The target was the ribonuclease P protein component from Muribaculaceae.

Target sequence: MLGLRLYKIEKLRSEIAIGQLFDRSNPAALSVMAYPLRAVWTVNKARSSASCPQFLIAVPKKKLRHAVERVYMRRRIREAYRLNRHLIPRDLPLDIAFVYVASDLQTYATVEKSVVRILSRISQALAASAGQGESANS

Starting nanobody, numbered sequentially along its chain: QVQLVESGGGLVQAGGSLRLSCAASGSTSSISLMGWYRQAPGKQRDFLAVIYRNGNAIYADSVKGRFTISRDNAKNTAYLQMNSLKVEDTAVYYCAAYVLRYPPRSYWGQGTQVTVSS

Structure prediction before any mutation:
């Protein structure tokens, strides 16, 4: 049963996993753009025993120069994820990095729409387009 | 709306092989992914493999090369072929089915015991 509280196990901390997400040569790392966010995500085959999604949030200094602004936007992105994380499978080992790409503060409503779109696109990619699927077994 | 029943578990000697089956019933045309997991006593449930409707599969690194997932879409059944079994593979094995439409849902079987003896 998934509650509304974010658990520490949901935080992406592995330096190896983060490096693989942002490695431009890694074909398993997939990108989704939904301004004011971009996400990079993958299925992490190395962490079977922590098989829930894990996430991180990056708000670069080059986008928001004041630390209070970065903390503010990070909290809004985290809250939007917390409330909408049901939009992806909770038992797959997904790694997701949210990267803030706007140069100004954004409203919570705008951030939430972006997070919802990103998570929905991840689930759609996992589903492989409806009606296209023929497997080797059919 | 989707029911899953695992079968094929049992006792096997180390080095042996076993094939698990997971039969889905109900609203099976909506299933996108099927997968296998396991849980040893006192451990968290581990991801093993998932298979897309088109037959592509993703394996946990820990079982790649020893385990093969497959699915028969006509029978709405997923299989897990387990080779070169080790005592460490002893666990309850669970089947999962994912309906990844809006919003996504997952369905789980009751589990089947696999015991690998030395």
């Amino acid at each position: 049963m998934l509650g509304l509280r974010l658990y520490k196990i949901e935080k992406l901390r592995s330096e190896i996993a983060i490096g693989q997400l942002f490695d431009r040569s890694n074909p398993a790392a997939l990108s989704v753009m939904a301004y004011p966010l971009r996400a990079v995500w993958t299925v992490n085959k190395a962490r079977s025993s922590a098989s829930c999604p894990q996430f991180l949030i990056a708000v670069p200094k080059k986008k928001l120069r004041h630390a209070v602004e970065r903390v503010y936007m990070r909290r809004r992105i985290r809250e939007a994820y917390r409330l909408n994380r049901h939009l992806i499978p909770r038992d797959l080992p997904l790694d997701i990095a949210f990267v803030y790409v706007a140069s100004d503060l954004q409203t919570y409503a705008t951030v939430e729409k972006s997070v919802v779109r990103i998570l929905s696109r991840i689930s759609q990619a996992l589903a492989a387009s409806a009606g296209q699927g023929e497997s080797a077994n059919s | 709306q989707v029911q899953l029943v695992e079968s094929g578990g049992g006792l096997v000697q180390a080095g042996g092989s076993l094939r698990l089956s997971c039969a889905a019933s109900g609203s099976t045309s909506s299933i996108s992914l099927m997968g296998w997991y396991r849980q040893a006593p006192g451990k968290q449930r581990d991801f093993l493999a998932v298979i897309y409707r088109n037959g592509n599969a993703i394996y946990a690194d820990s079982v790649k090369g020893r385990f093969t997932i497959s699915r028969d879409n006509a029978k709405n059944t997923a299989y897990l072929q387990m080779n070169s079994l080790k005592v460490e593979d002893t666990a309850v094995y669970y089947c999962a089915a994912y309906v990844l439409r809006y919003p996504p849902r997952s369905y789980w079987g009751q589990g089947t015991q696999v015991t690998v003896s030395s």

All structures and effects on binding described here came from computation, not experiment.

The first trial made the mutation Asn54Asp in CDR2 of the binder, where the asparagine had no steady contact with the target. With Asn54Asp, the binder was predicted to hold the target far less firmly. The variant could not be placed on the target with confidence, and the starting design remained the current lead. Aspartate keeps the shape of asparagine but adds a negative charge, which may have been unwelcome here, though the contacts offered no explanation.

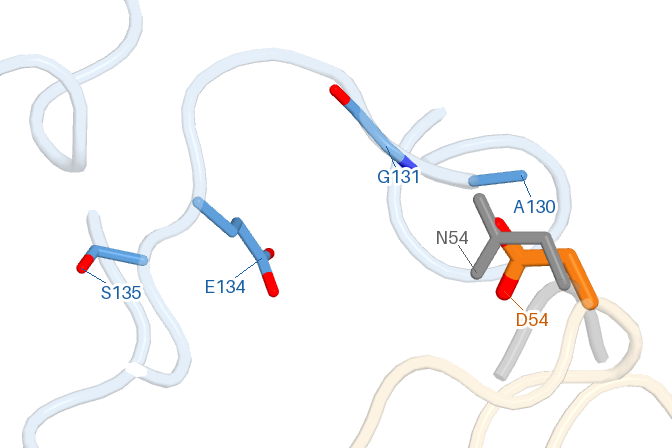
Asn54Asp is shown near the target's Ala130, Gly131, Glu134 and Ser135, with the old side chain in gray, the new one in orange and target residues in blue. Here and below, any dashes link polar atoms that lie close in one sampled model; the discussion ignores those that don't recur across predictions.

Leu100Met altered a CDR3 leucine that rested against Pro89, Leu126 and Ala127 of the target. Under this variant, the modelled interaction with the target was disfavoured. Methionine reached the same residues, and the binder's Ser106 gained a hydrogen bond to the target's Asp91, so no lost contact accounted for the decline. Perhaps the more flexible side chain paid a higher price to settle on this nonpolar patch. Leucine was kept.

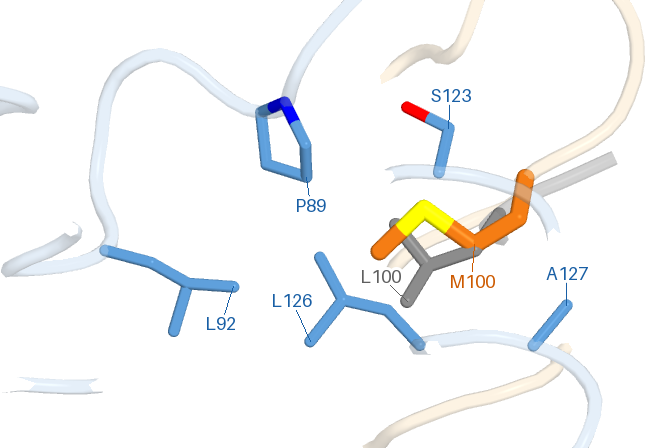
Leu100Met is shown with the target's Pro89, Leu92, Ser123, Leu126 and Ala127.

In CDR1, Leu33Ser replaced a side chain that packed against the target's Leu126. The mutation greatly weakened predicted binding and was dropped. No reliable bound arrangement emerged. Serine is short and polar, so it probably could neither reach the target's leucine nor shield it from water.

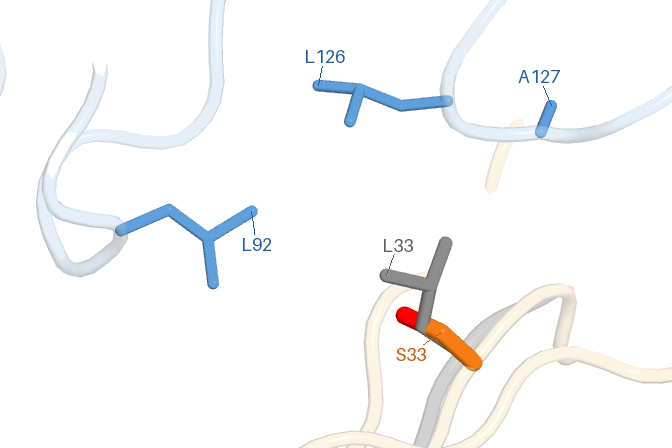
Leu33Ser, overlaid on the earlier design's pose, is shown with the target's Leu92, Leu126 and Ala127.

Next door, Ser32Leu enlarged a CDR1 residue that lay against the target's Ala127. When binding was computed for this variant, the result was a large loss relative to the current lead. Its position on the target was uncertain, and serine stayed. A nonpolar side chain can be a good partner for alanine, but where a small residue already makes contact, there may be no room for a bigger one.

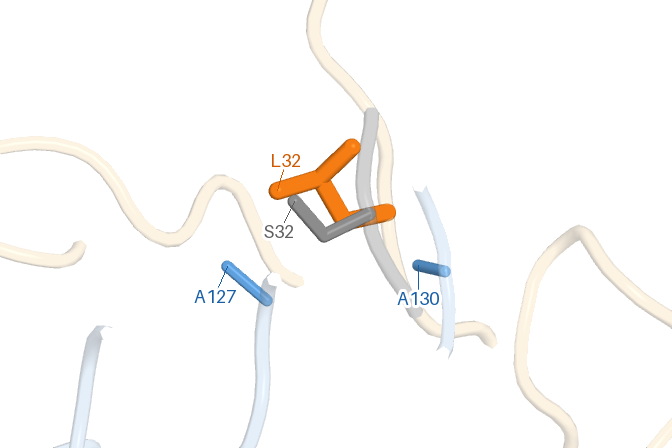
Ser32Leu is shown beside the target's Ala127 and Ala130.

Gly55Arg put a long, charged side chain on a CDR2 glycine that only brushed the target's Ser135 and Ala136. Following the mutation, the binder was expected to bind less tightly. Arg55 formed a backbone-to-backbone hydrogen bond with Ala136, but such a bond does not require an arginine side chain. The likely cost was bulk and charge that found no partner of their own. The current lead was unchanged.

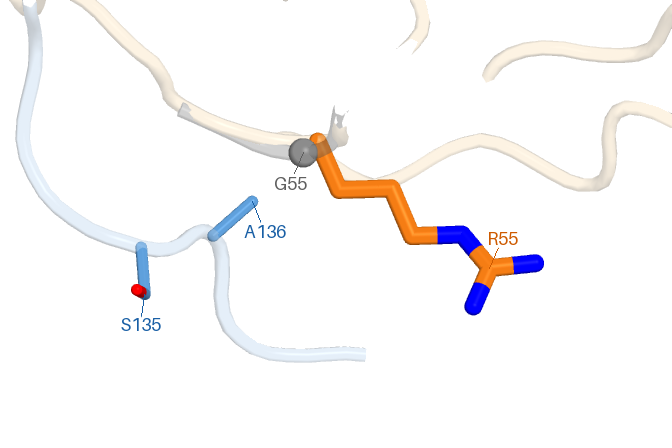
Gly55Arg is shown with the target's Ser135 and Ala136.

Leu100Phe returned to the CDR3 leucine that sat on the target's Pro89, Leu126 and Ala127. With Leu100Phe, the binder held the target more firmly in the prediction, and this variant became the current lead. Phenylalanine preserved those contacts and extended to Ser123. A broad, rigid ring probably covered the patch more fully than either leucine or methionine, which suggested that shape mattered here as well as hydrophobicity.

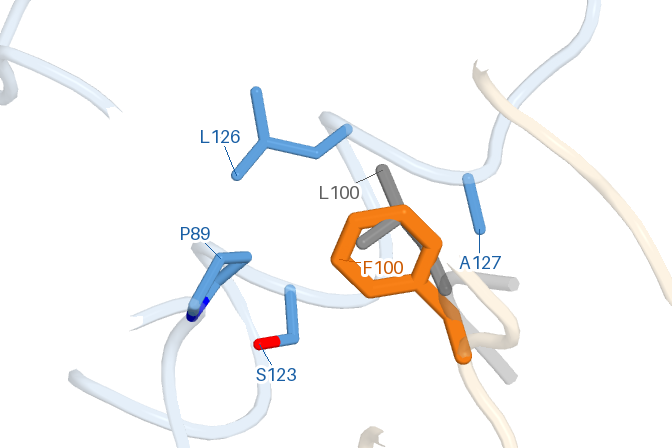
Leu100Phe is shown against the target's Pro89, Ser123, Leu126 and Ala127.

On the Phe100 background, Asn54Gln lengthened a CDR2 residue that now grazed the target's Ser129. Under this variant, the computed interaction was strongly disfavoured, and the mutation was set aside. No trustworthy pose was found. Glutamine is neutral, so charge alone could not explain the behaviour of this position. Carrying a polar group farther out may have been costly, but the faint original contact gave little to go on.

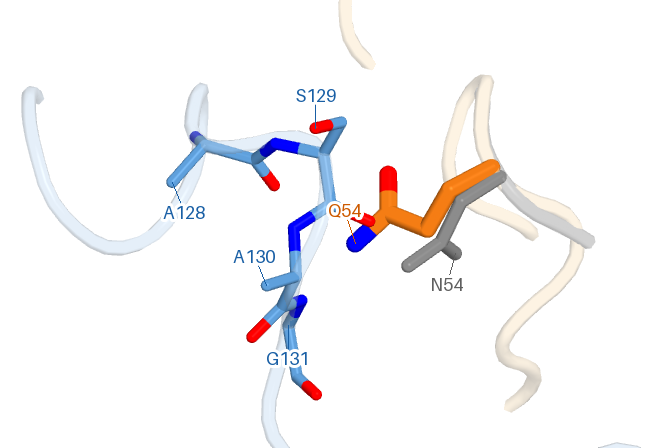
Asn54Gln, laid onto the earlier design's pose, is shown with the target's Ala128, Ser129, Ala130 and Gly131.

Tyr52Thr removed a CDR2 aromatic ring that packed against the target's Leu126 and Gly131. It sharply weakened predicted binding, so tyrosine was retained. The complex could no longer be modelled with confidence. Threonine also offers a hydroxyl group, but it is much shorter and presumably could not span the space between the end of the target's helix and the loop beyond.

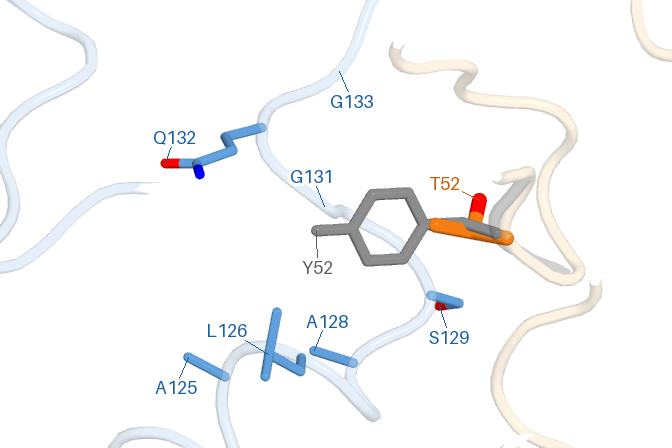
Tyr52Thr, superimposed on the earlier design's pose, is shown with the target's Ala125, Leu126, Ala128, Ser129, Gly131, Gln132 and Gly133.

Ile58Glu introduced an acid in CDR2, where isoleucine leaned on the target's Val43 and Lys45. The computed result for binding was a heavy loss relative to the current lead, which stood. The variant had no dependable placement on the target. A nearby lysine might seem to invite glutamate, but much of a lysine side chain is hydrocarbon. Together with the valine, it likely formed a surface better suited to nonpolar packing.

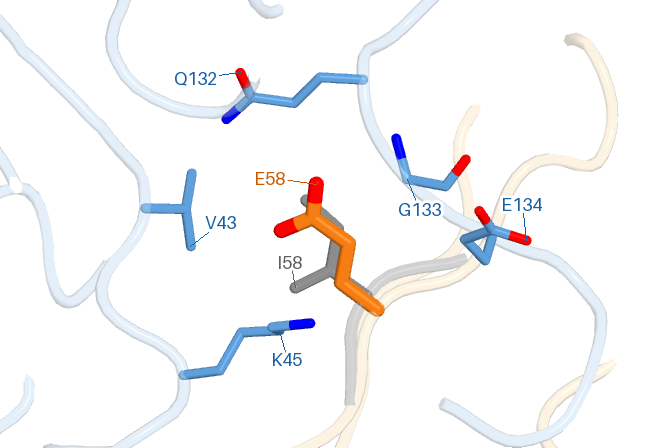
Ile58Glu, overlaid on the earlier design's pose, is shown with the target's Val43, Lys45, Gln132, Gly133 and Glu134.

Tyr52Phe took only the hydroxyl group from the CDR2 tyrosine that touched the target's Leu126 and Gly131. Following this mutation, the binder was predicted to bind about as tightly as the current lead. Phenylalanine stayed on Leu126 and met Ser129 in place of Gly131. Read alongside the threonine variant, this implied that the ring did the useful work and the hydroxyl was dispensable. With no clear gain, tyrosine stayed.

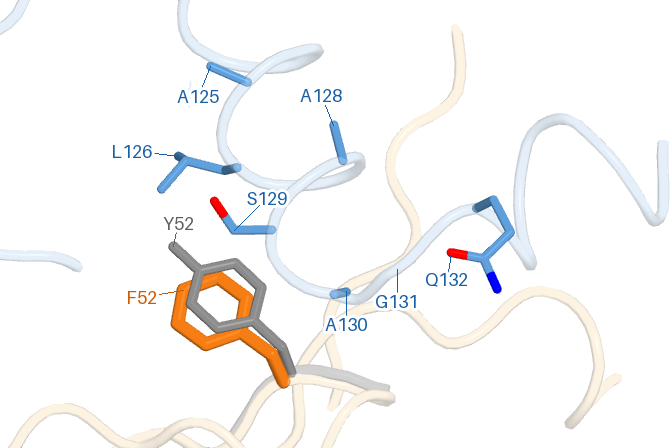
Tyr52Phe is shown among the target's Ala125, Leu126, Ala128, Ser129, Ala130, Gly131 and Gln132.

Asn56Gly stripped the side chain from a CDR2 residue that lay against the target's Gly133. With Asn56Gly, the modelled binder held the target much less firmly, and the mutation was not carried forward. The binding geometry became uncertain. Glycine offers little packing surface and allows more backbone motion, and either effect could have unsettled the pairing of CDR2 with the target's loop.

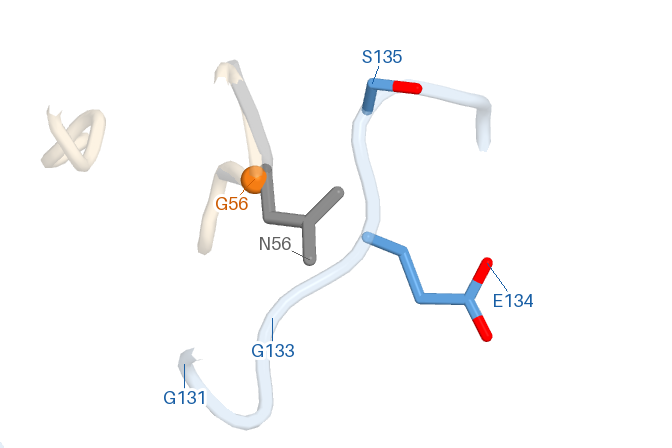
Asn56Gly, laid onto the earlier design's pose, is shown with the target's Gly131, Gly133, Glu134 and Ser135.

Asn54Arg placed a positive charge at the CDR2 position that lightly touched the target's Ser129. Under this variant, interaction with the target was predicted to be heavily disfavoured, leaving the current lead in place. No convincing complex was obtained. Acidic, neutral and basic polar replacements had now fared alike, so the sign of the charge was unlikely to be the deciding factor.

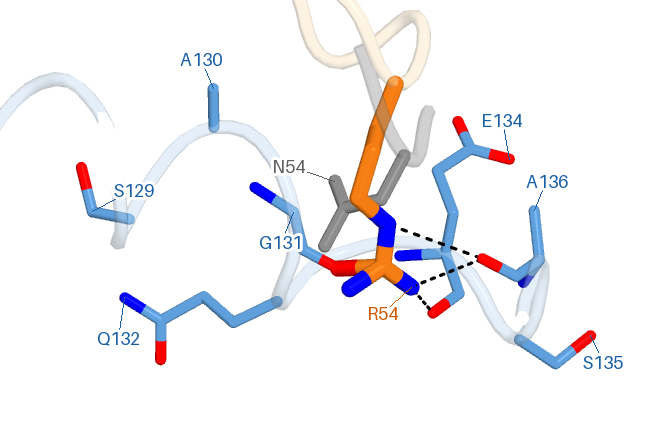
Asn54Arg is shown near the target's Ser129, Ala130, Gly131, Gln132, Glu134, Ser135 and Ala136.

Ile58Thr put a smaller, similarly branched residue in place of the CDR2 isoleucine on the target's Val43 and Lys45. It weakened computed binding severely, and isoleucine was kept. The variant did not settle into a reliable pose. Threonine carries no charge, so the feature it shared with glutamate, a loss of nonpolar surface, was the more plausible cause in both trials.

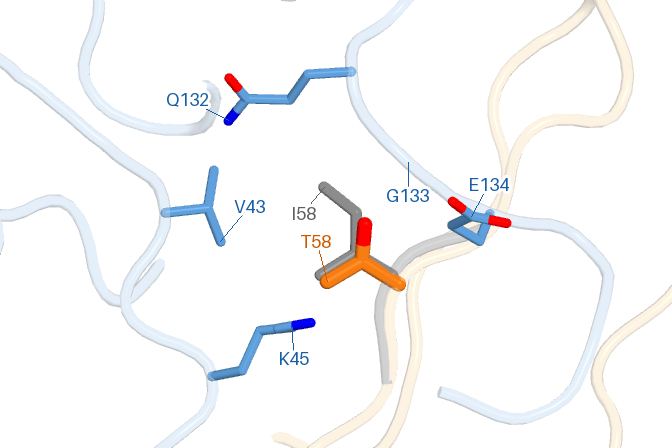
Ile58Thr, superimposed on the earlier design's pose, is shown with the target's Val43, Lys45, Gln132, Gly133 and Glu134.

Pro104Val changed a CDR3 proline that packed against the target's Leu87 and Ile88. When binding was computed, the result was a gain over the current lead, and the variant carrying Phe100 and Val104 took its place. Valine kept those contacts, added Pro89 and formed a backbone-to-backbone hydrogen bond with the target's His86, although the binder's Phe47 lost its packing on the target's Ser48. Proline has no backbone amide hydrogen to donate, so valine may have enabled the new bond while preserving a compact nonpolar side chain.

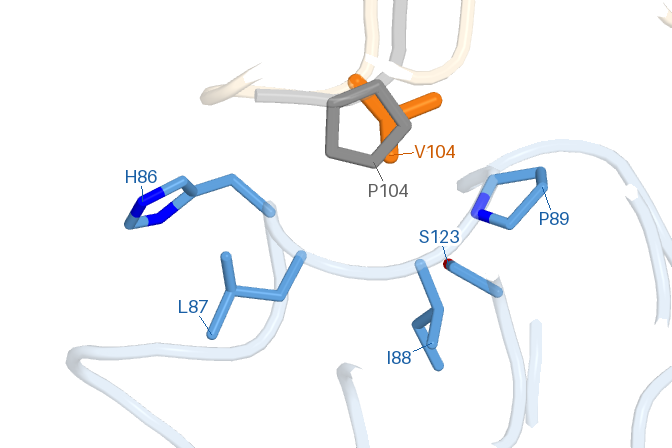
Pro104Val is shown with the target's His86, Leu87, Ile88, Pro89 and Ser123.

Leu33Val shortened the CDR1 leucine, which in the current lead made only glancing contact with the target's Leu92 and Leu126. Following the mutation, the binder was expected to bind less tightly, so leucine remained. Valine made no steady contact with the target. It cost less than serine had on the starting design, which suggested that nonpolar character helped but that leucine's reach was also needed.

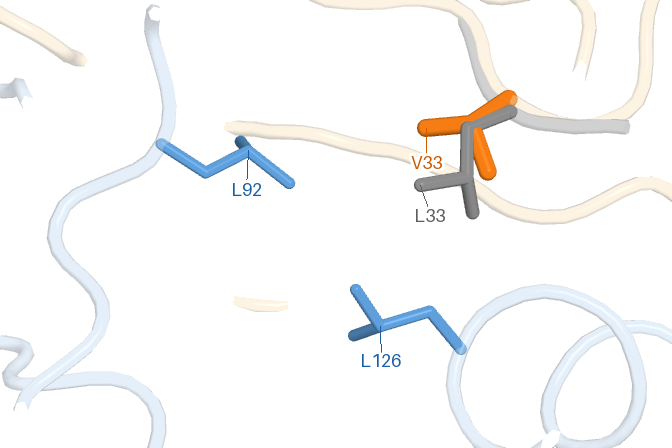
Leu33Val is shown with the target's Leu92 and Leu126.

Asn54Leu replaced the CDR2 asparagine, which by now packed on the target's Ser129 and hydrogen-bonded to its backbone. With Asn54Leu, the binder was predicted to hold the target more firmly, and the mutation joined Phe100 and Val104 in the current lead. Leucine packed against Ser129 and Ala130 and made a backbone-to-backbone hydrogen bond with Ser129. The binder's Arg53 also gained a backbone bond to that serine, while its Tyr52 reached the target's Ala130 and its Leu33 settled on the target's Leu126. A nonpolar side chain apparently seated this loop better than the polar ones, although those had been tested before Val104 was present.

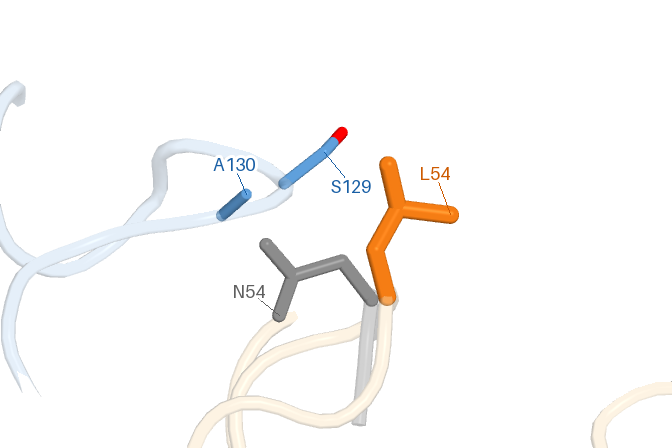
Asn54Leu is shown against the target's Ser129 and Ala130.

Gly55Ala added a methyl group to the CDR2 glycine, whose backbone was now hydrogen-bonded to that of the target's Ala136. Under this variant, the predicted interaction was essentially unaffected. The bond survived, but the binder's Tyr52 lost its contact with the target's Ala130, and its Arg53 lost the backbone bond to the target's Ser129. The position seemed to tolerate a small side chain better than it had arginine, without profiting from it, and glycine was kept.

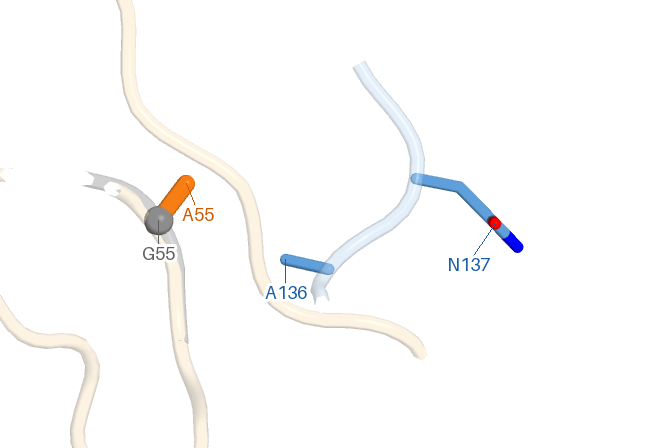
Gly55Ala is shown with the target's Ala136 and Asn137.

The best design overall combined Asn54Leu, Leu100Phe and Pro104Val. It was predicted to bind far better than the starting nanobody, with a confidently modelled interface.

Final sequence: QVQLVESGGGLVQAGGSLRLSCAASGSTSSISLMGWYRQAPGKQRDFLAVIYRLGNAIYADSVKGRFTISRDNAKNTAYLQMNSLKVEDTAVYYCAAYVFRYPVRSYWGQGTQVTVSS

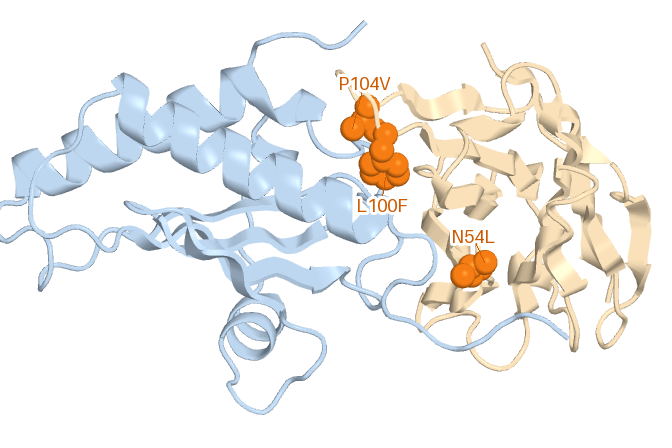
The whole final complex is shown with the target in pale blue, the binder in pale orange and the side chains that differ from the start as orange spheres.

For this target, the predictions favoured nonpolar side chains of the right shape, supported by backbone hydrogen bonds. In CDR3, that meant phenylalanine at position 100, covering the target's Pro89, Ser123, Leu126 and Ala127, and valine at 104, on the target's His86 to Pro89 stretch. The target's Leu126 was also best served by leucine at binder position 33 and an aromatic ring at 52, while the small Ser32 suited the neighbouring Ala127.

Along the target's tail, from Ser129 to Ala136, the predictions favoured leucine at binder position 54, glycine or alanine at 55 and the original asparagine at 56, with Ile58 covering the target's Val43 and Lys45. Framework residues also contributed in the final model but were never varied: the binder's Tyr37, Arg45 and Trp108 met the target's Asp91, and its Asp46, Phe47 and Asp61 engaged the target's loop from Lys45 to Ser49.

The predictions argued against shortening the side chains at binder positions 33, 52 and 56, adding bulk at 32, or placing arginine at 55 or methionine at 100. They were especially unfavourable to polar or charged replacements at 54 and 58, even where a nearby target charge looked like a natural partner.